The target is the antiterminator LoaP from Eubacteriales, possibly a single domain of it.

Target sequence: MWYTLQVKKGQEEYFCQMIQEKINKKSKNTLIQECFFLQRERMKKFGGRFHKVQEIVFPPYIFVHTNQEKEVTQLFEQTPELSELLHSKQFTPLQKEEVDFILRWGDETHLLKLSVIRVNEDKTVEIIDGSLKNYKKELVKLDLHRRTAIIQTQFLGEKQEIHLGFQIMGKDL

Starting nanobody, numbered sequentially along its chain: QVQLVESGGGLVQAEGSLRLSCLVSGDTLNAIYLGWYRQAPGKQREFVARILRGGNTNYADSVRGRFTISKDNSKKTLYLQMGSLQPEDTAVYYCRLGGYDTYWGQGTQVTVSS

Here is the predicted structure of the unmutated complex.
């Protein structure tokens, strides 16, 4: 089962590392198969130049895969910082569509890097390279001026708009 | 239901090569990726490589450039071509189908001797 857990803002990496270290080390079995958060690269323009920036997607949520949620919860209760999270937050099961979305994200580091597009003479746009290819169904707009692809998805019952960065072949490359 | 059966493990000398196979049977319409994970004795299971439904691949840094993941849809088989093997690559290698429902194979042992 796939779950999400709200942690303290800015501490997504800290909690992922701590959860894996403390929960999996306390068990002979790997109880938590994956624990991660999502990141994306995008382009921001200032000083007349585009700059690559890296940002967390869905802060302050982390994602946990386990088939033994009860055992994981029991070990959380034995770990002071994790026990505090359970009193104010809980593991929320992800819907199938949410799992599909997050599992297509990025590489092993769960970082979605800049994609590469080509603008044809007829003004049609092609995704040449990068993980934006995996989100064509969610794509609602390409803003060439801002080097931004806008995708939409549902997350925890709310519509989310996510801005992804790209480079234009022949201009930025 | 999905079943994953690994094969091709064995003993190989350092700098050698080995190809793992994973036969995938059952309904895979909702699969997001197929991948390889490994677990050395006393260590946590770690990611090795994956191939997404669209063909994009990802590799762990420790294997990038040495291992190649591929699939043959007609044979319903996932492959891991392992080159330049080192003793640190010794582990049980697991095939995984990732998605809303996640499946694991039974594992195949790879042992790299010096």

All structures and effects on binding described here were computed, and none was measured.

Trial 1 made the CDR3 edit T102A, which was predicted to be neither a gain nor a loss relative to the starting design. Thr102 had packed against the target's His65, which the smaller alanine only grazed, and the binder's Arg53 lost its salt bridge to target Asp100. Neither contact appeared essential. The starting design remained the reference, against which edits were compared.

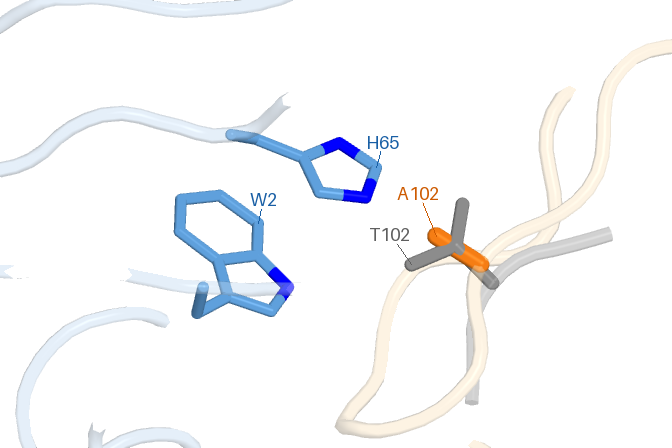
T102A beside target Trp2 and His65, with the old side chain in gray, the new one in orange and target residues in blue. Only one of the repeated predictions is pictured each time, with dashes for its possible hydrogen bonds; some don't hold up in repeat predictions, and the text doesn't count them.

Trial 2 combined G54D in CDR2 with Y100W in CDR3, and the model expected binding to rise. Tyr100 had lain against target Lys96 and Val99, and the larger tryptophan ring also reached Gln95. Asp54 brushed target Asn134, where glycine had made no steady contact. Broader packing by tryptophan was a plausible cause, but the edits could not be credited separately. Both entered the reference.

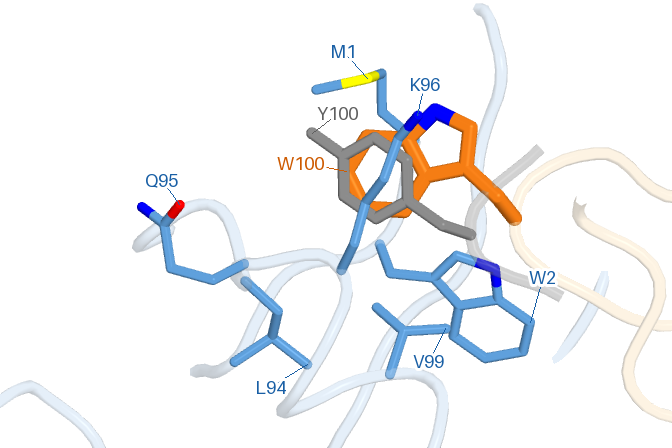
Y100W with target Met1, Trp2, Leu94, Gln95, Lys96 and Val99.

Trial 3 introduced I32V in CDR1, giving a better predicted binder than the reference. Ile32 had packed against the target's helical residues Val99, Asp100 and Leu103, and valine retained Asp100 and Leu103. The binder's Asn30 gained contact with target Lys96, while its Asn58 left target Asp107. The shorter side chain may have let CDR1 settle more comfortably against the helix. Val32 was carried forward.

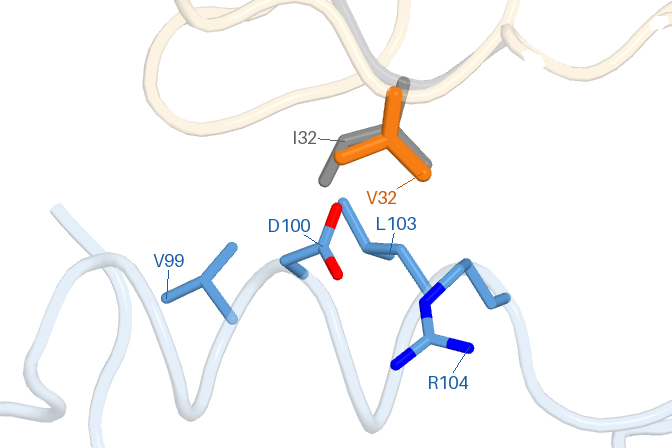
I32V with target Val99, Asp100, Leu103 and Arg104.

Trial 4 paired R50T in CDR2 with W100Y in CDR3 and was predicted to be highly detrimental to binding. Arg50 had hydrogen-bonded to the backbone of target Leu103 and Gly106, whereas the short threonine hardly reached Gly106. Tyr100 kept tryptophan's contacts with target Met1, Lys96 and Val99 but lost Leu94 and Gln95. New contacts from binder Asn30, Phe47 and Asn56, to target Lys96, Asp107 and the Lys133 backbone respectively, did not compensate. Either edit could have contributed, and neither was kept.

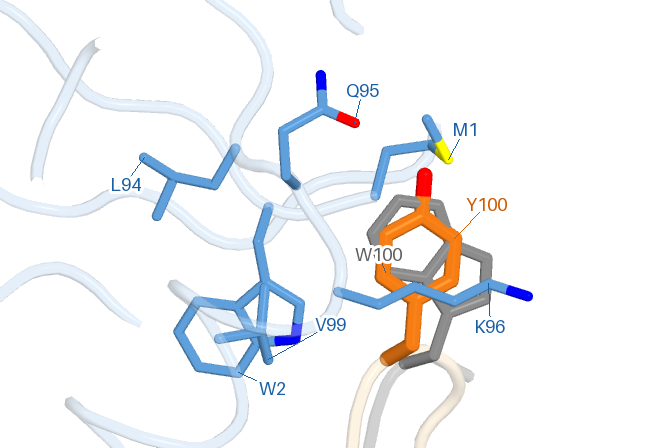
W100Y with target Met1, Trp2, Leu94, Gln95, Lys96 and Val99.

Trial 5 tested G99T in CDR3, which, according to the prediction, made the binder much worse at holding the target. The backbone of Gly99 had hydrogen-bonded to target Trp2, but the variant could not be placed reliably. This close approach may leave no room for a side chain, or may require a backbone conformation that favors glycine. Gly99 was retained.

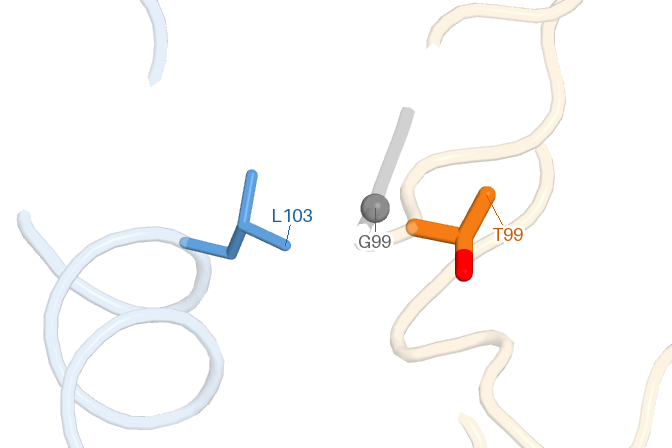
G99T with target Leu103.

Trial 6 made the CDR3 edit W100E, a step backward in predicted binding. Of the target surface that tryptophan had covered (Met1, Leu94, Gln95, Lys96 and Val99), glutamate contacted only Lys96. Binder Asn30 also lost Lys96, although Arg50 gained packing against target Arg104. A broad ring apparently suited this partly nonpolar patch better than a negative charge near the lysine did. The reference kept Trp100.

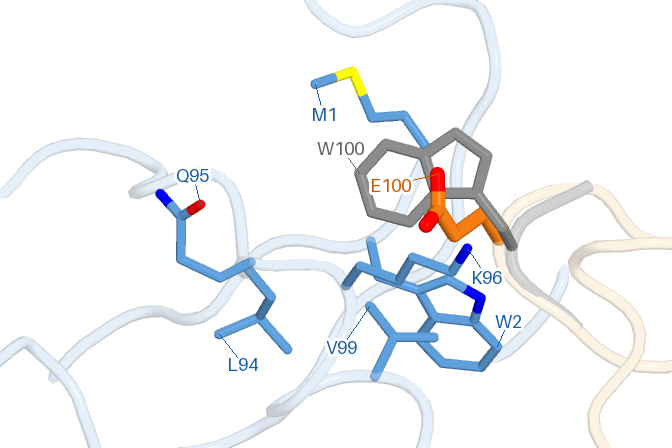
W100E with target Met1, Trp2, Leu94, Gln95, Lys96 and Val99.

Trial 7 combined N56Q in CDR2 with G99L in CDR3, and the model expected binding to fall sharply. In the reference, Asn56 had packed against and hydrogen-bonded to target Asn134, and Gly99 had bonded to target Trp2. The variant's placement was too uncertain to assign contacts. Given trial 5, losing glycine may have been sufficient, leaving the effect of N56Q unresolved. Both edits were discarded.

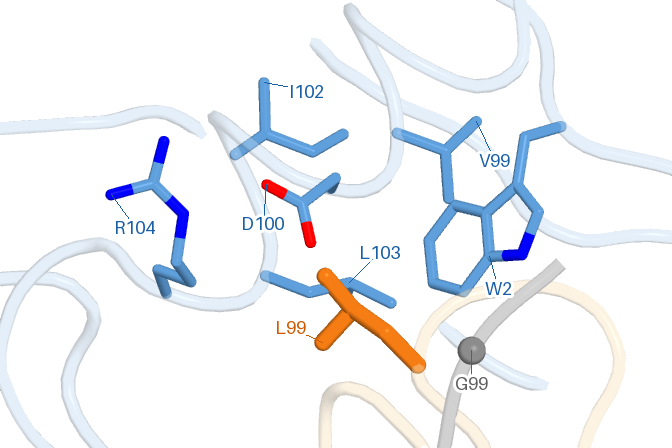
G99L, with the variant laid onto the earlier design's pose, near target Trp2, Val99, Asp100, Ile102, Leu103 and Arg104.

Trial 8 introduced R50Y in CDR2, giving a far worse predicted binder than the reference. Arg50 had hydrogen-bonded to the backbone of target Leu103 and Gly106, and with tyrosine no dependable binding arrangement emerged. Arginine's flexible chain ends in several hydrogen-bond donors well suited to backbone carbonyls, which a rigid ring bearing one hydroxyl probably could not replace. Arg50 stayed.

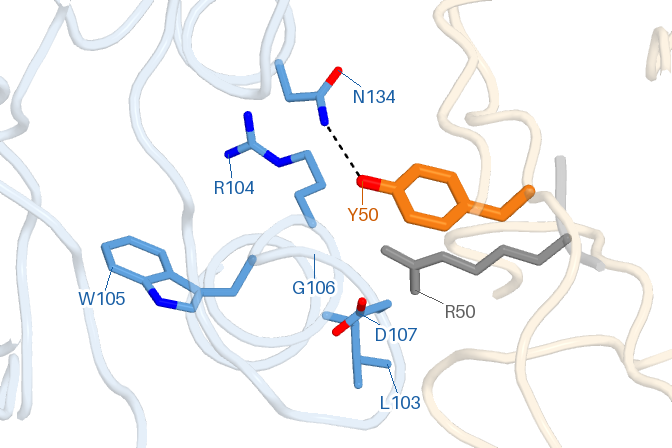
R50Y with target Leu103, Arg104, Trp105, Gly106, Asp107 and Asn134.

Trial 9 made the CDR3 edit G98D, which was predicted to be detrimental to binding. Gly98 had only skimmed target Leu103, while aspartate brought a negative charge close to target Glu34. Repulsion was the likely cost, especially as that glutamate was the salt-bridge partner of the binder's Arg96. The edit was dropped.

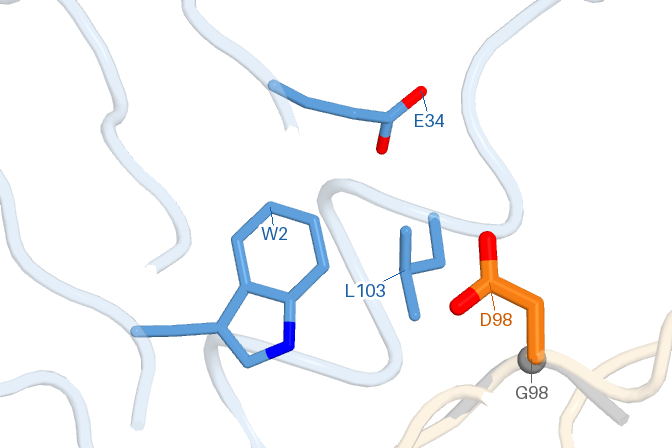
G98D with target Trp2, Glu34 and Leu103.

Trial 10 tested V32R in CDR1, which, according to the prediction, left the binder much less able to hold the target. Val32 had packed against target Asp100 and Leu103, and the arginine variant had no trustworthy modelled position. Although arginine could in principle pair with Asp100, the result, together with the advantage of valine over isoleucine, suggested a site suited to a compact nonpolar group. Val32 remained.

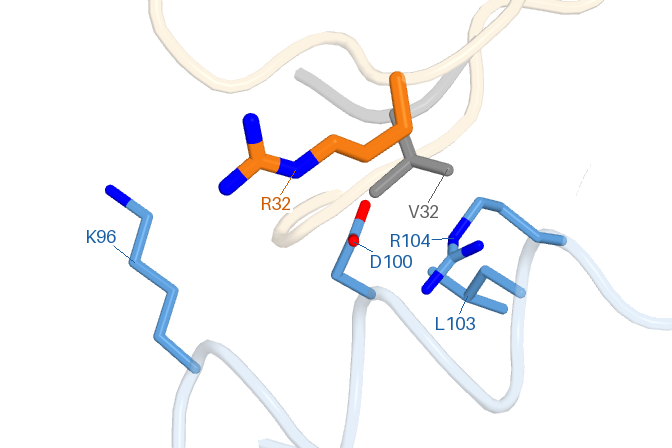
V32R with target Lys96, Asp100, Leu103 and Arg104.

Trial 11 introduced L52F in CDR2, an improvement over the reference in predicted binding. Leu52 had made only glancing contact with target Asn134, whereas phenylalanine packed against target Arg104, a side chain that often lies favorably along aromatic rings. Binder Asp54 gained a salt bridge to Arg104, and Asn30 a hydrogen bond to target Lys96. These gains apparently outweighed the loss of the Arg50 bond to the target's Leu103 backbone and the Arg53 salt bridge to target Asp100. Phe52 joined the reference.

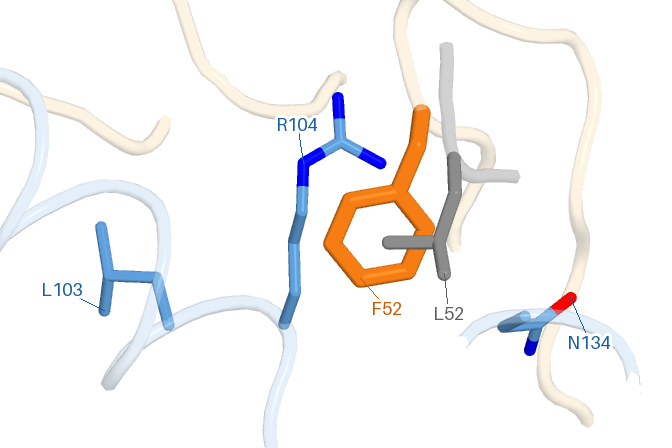
L52F with target Leu103, Arg104 and Asn134.

Trial 12 made the CDR3 edit T102L, and the model expected binding to rise. In the reference, Thr102 had scarcely met target His65, while leucine packed against both His65 and Trp2, residues on the target's strands. Since alanine had made little difference here, threonine probably contributed little, and a longer nonpolar side chain could make use of the neighboring rings. Leu102 was carried forward.

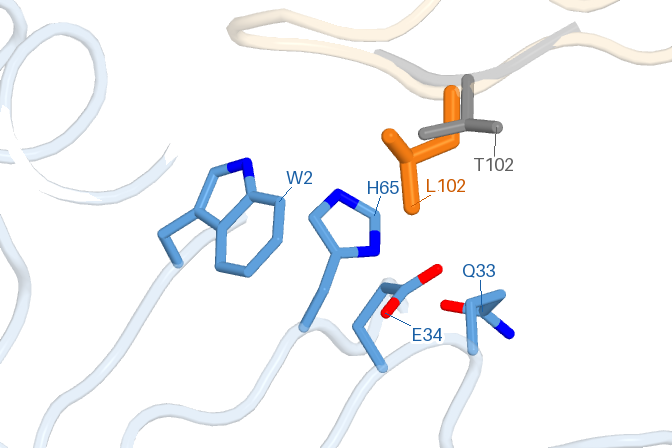
T102L with target Trp2, Gln33, Glu34 and His65.

Trial 13 tested R50N in CDR2, giving a much poorer predicted binder than the reference. Arg50 had by then been hydrogen-bonding to the backbone of the target loop at Gly106 and Asp107, but asparagine made no lasting contact. Its amide can donate hydrogen bonds but was probably too short to reach. With the threonine and tyrosine variants, this pointed to a need for both arginine's length and its donors. Arg50 was kept.

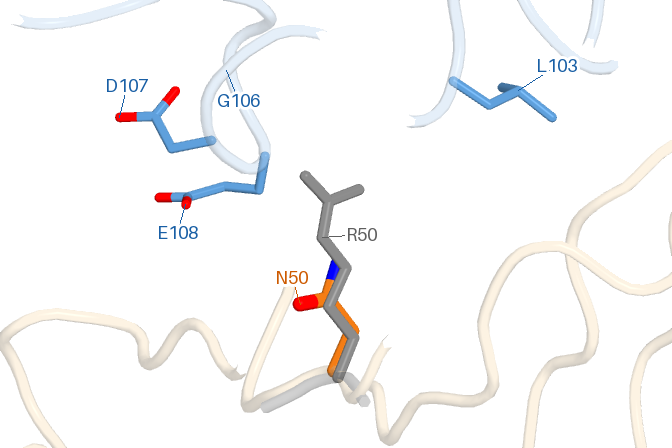
R50N with target Leu103, Gly106, Asp107 and Glu108.

Trial 14 introduced F52Y in CDR2, which was predicted to be about neutral for binding. Tyrosine preserved phenylalanine's packing against target Arg104 and added packing and a hydrogen bond with target Asp107. Binder Tyr37 also packed against and bonded to target Glu108. However, Arg50 exchanged its bonds to the target backbone at Gly106 and Asp107 for bonding at Leu103, so gains and losses may have cancelled. The reference kept Phe52.

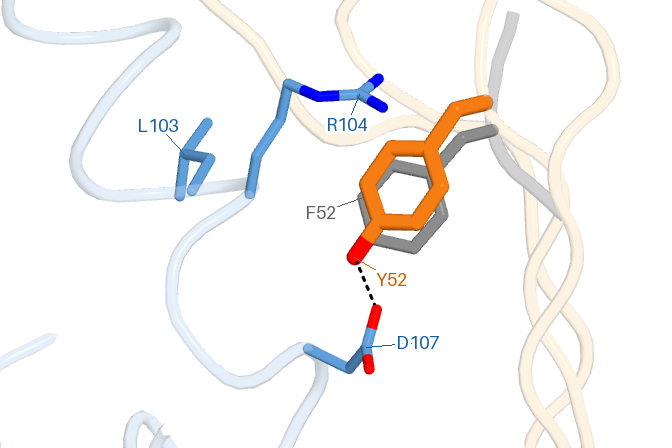
F52Y with target Leu103, Arg104 and Asp107.

Trial 15 combined R96M and G99L, both in CDR3, which, according to the prediction, made the binder far worse at holding the target. Arg96 had formed a salt bridge with target Glu34, and Gly99 a backbone hydrogen bond with target Trp2. The variant could not be positioned with confidence. Methionine lacks the charge for that bridge, but earlier replacements of Gly99 had fared as badly, so its share was unclear. Neither edit was adopted.

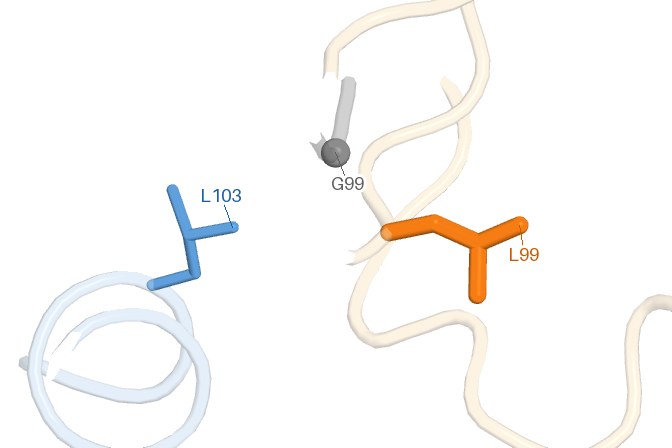
G99L with target Leu103.

Trial 16 made the CDR3 edit R96S alone, a large step backward in predicted binding. The salt bridge from Arg96 to target Glu34 disappeared, and the short, neutral serine found no stable partner. With Gly99 intact, the result suggested that this charge pair was an important anchor in itself. Arg96 was retained.

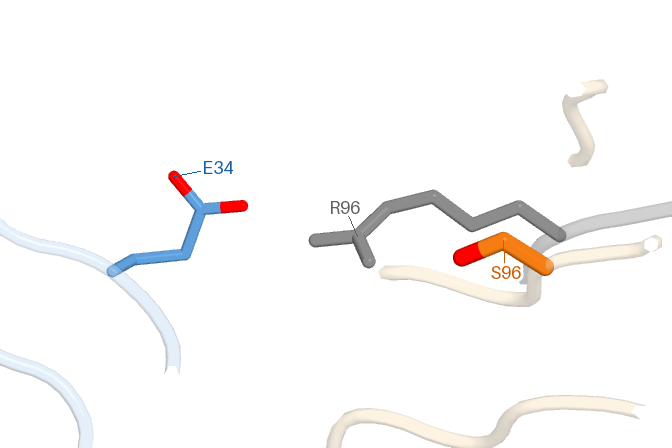
R96S with target Glu34.

Trial 17 tested N58T in CDR2, and the model expected binding to fall. Asn58 had lightly touched target Gly106 and Asp107, and threonine instead grazed target Ser131. Binder Arg50 lost its backbone hydrogen bonds to Gly106 and Asp107, so asparagine may have helped indirectly by supporting that arginine against the loop. The reference was unchanged.

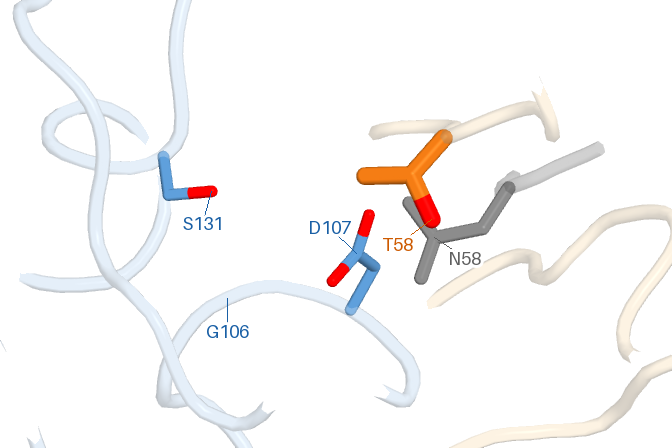
N58T with target Gly106, Asp107 and Ser131.

Trial 18 introduced D54T in CDR2, giving a far worse predicted binder than the reference. Asp54 had made only marginal contact with target Arg104, and threonine was similarly marginal at target Asn134. These contacts did not explain so large an effect. Lost attraction to Arg104, with which aspartate had paired in trial 11, or a branched side chain straining the loop were possible causes. Asp54 stayed.

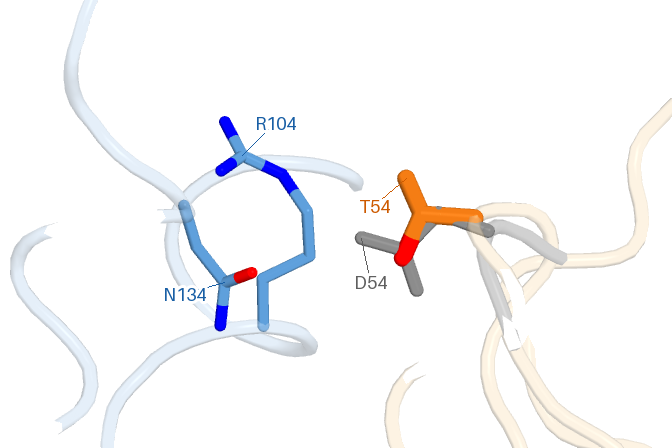
D54T with target Arg104 and Asn134.

The best design was the reference established in trial 12, carrying I32V, L52F, G54D, Y100W and T102L. It had a confidently modelled interface and was predicted to bind far better than the starting nanobody.

Final sequence: QVQLVESGGGLVQAEGSLRLSCLVSGDTLNAVYLGWYRQAPGKQREFVARIFRDGNTNYADSVRGRFTISKDNSKKTLYLQMGSLQPEDTAVYYCRLGGWDLYWGQGTQVTVSS

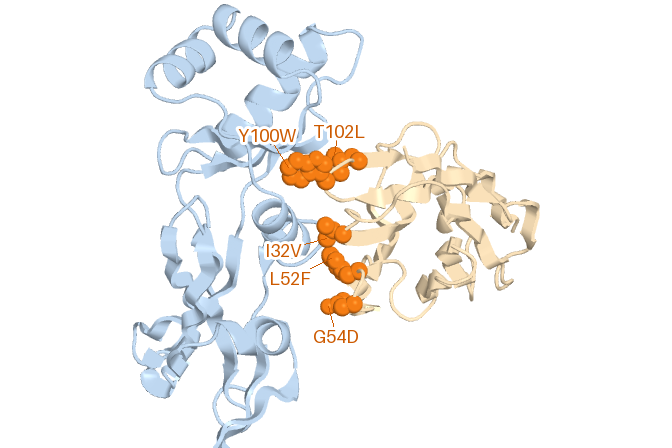
The final complex, with the target in pale blue, the binder in pale orange and side chains that differ from the start as orange spheres.

For this target, the predictions favored keeping the binder's polar anchors: Arg50 reaching the target backbone at Gly106 and Asp107, Arg96 pairing with target Glu34, and Gly99 bonding through its backbone to target Trp2. Around these, they favored closely fitted packing. That meant a compact valine at binder position 32 against target Leu103 and Arg104, phenylalanine or tyrosine at 52 against Arg104, tryptophan at 100 over Gln95, Lys96 and Val99, and leucine at 102 against Trp2 and His65. Binder Asn30 and framework Phe47 added packing against target Lys96 and Glu108, respectively. Asp54 and Asn58 were preferred to threonine despite little direct contact.

The predictions disfavored replacing either anchoring arginine, adding a side chain at binder position 99, placing a long charged residue at 32, and introducing negative charge at 98, beside target Glu34, or at 100, in place of the broad ring.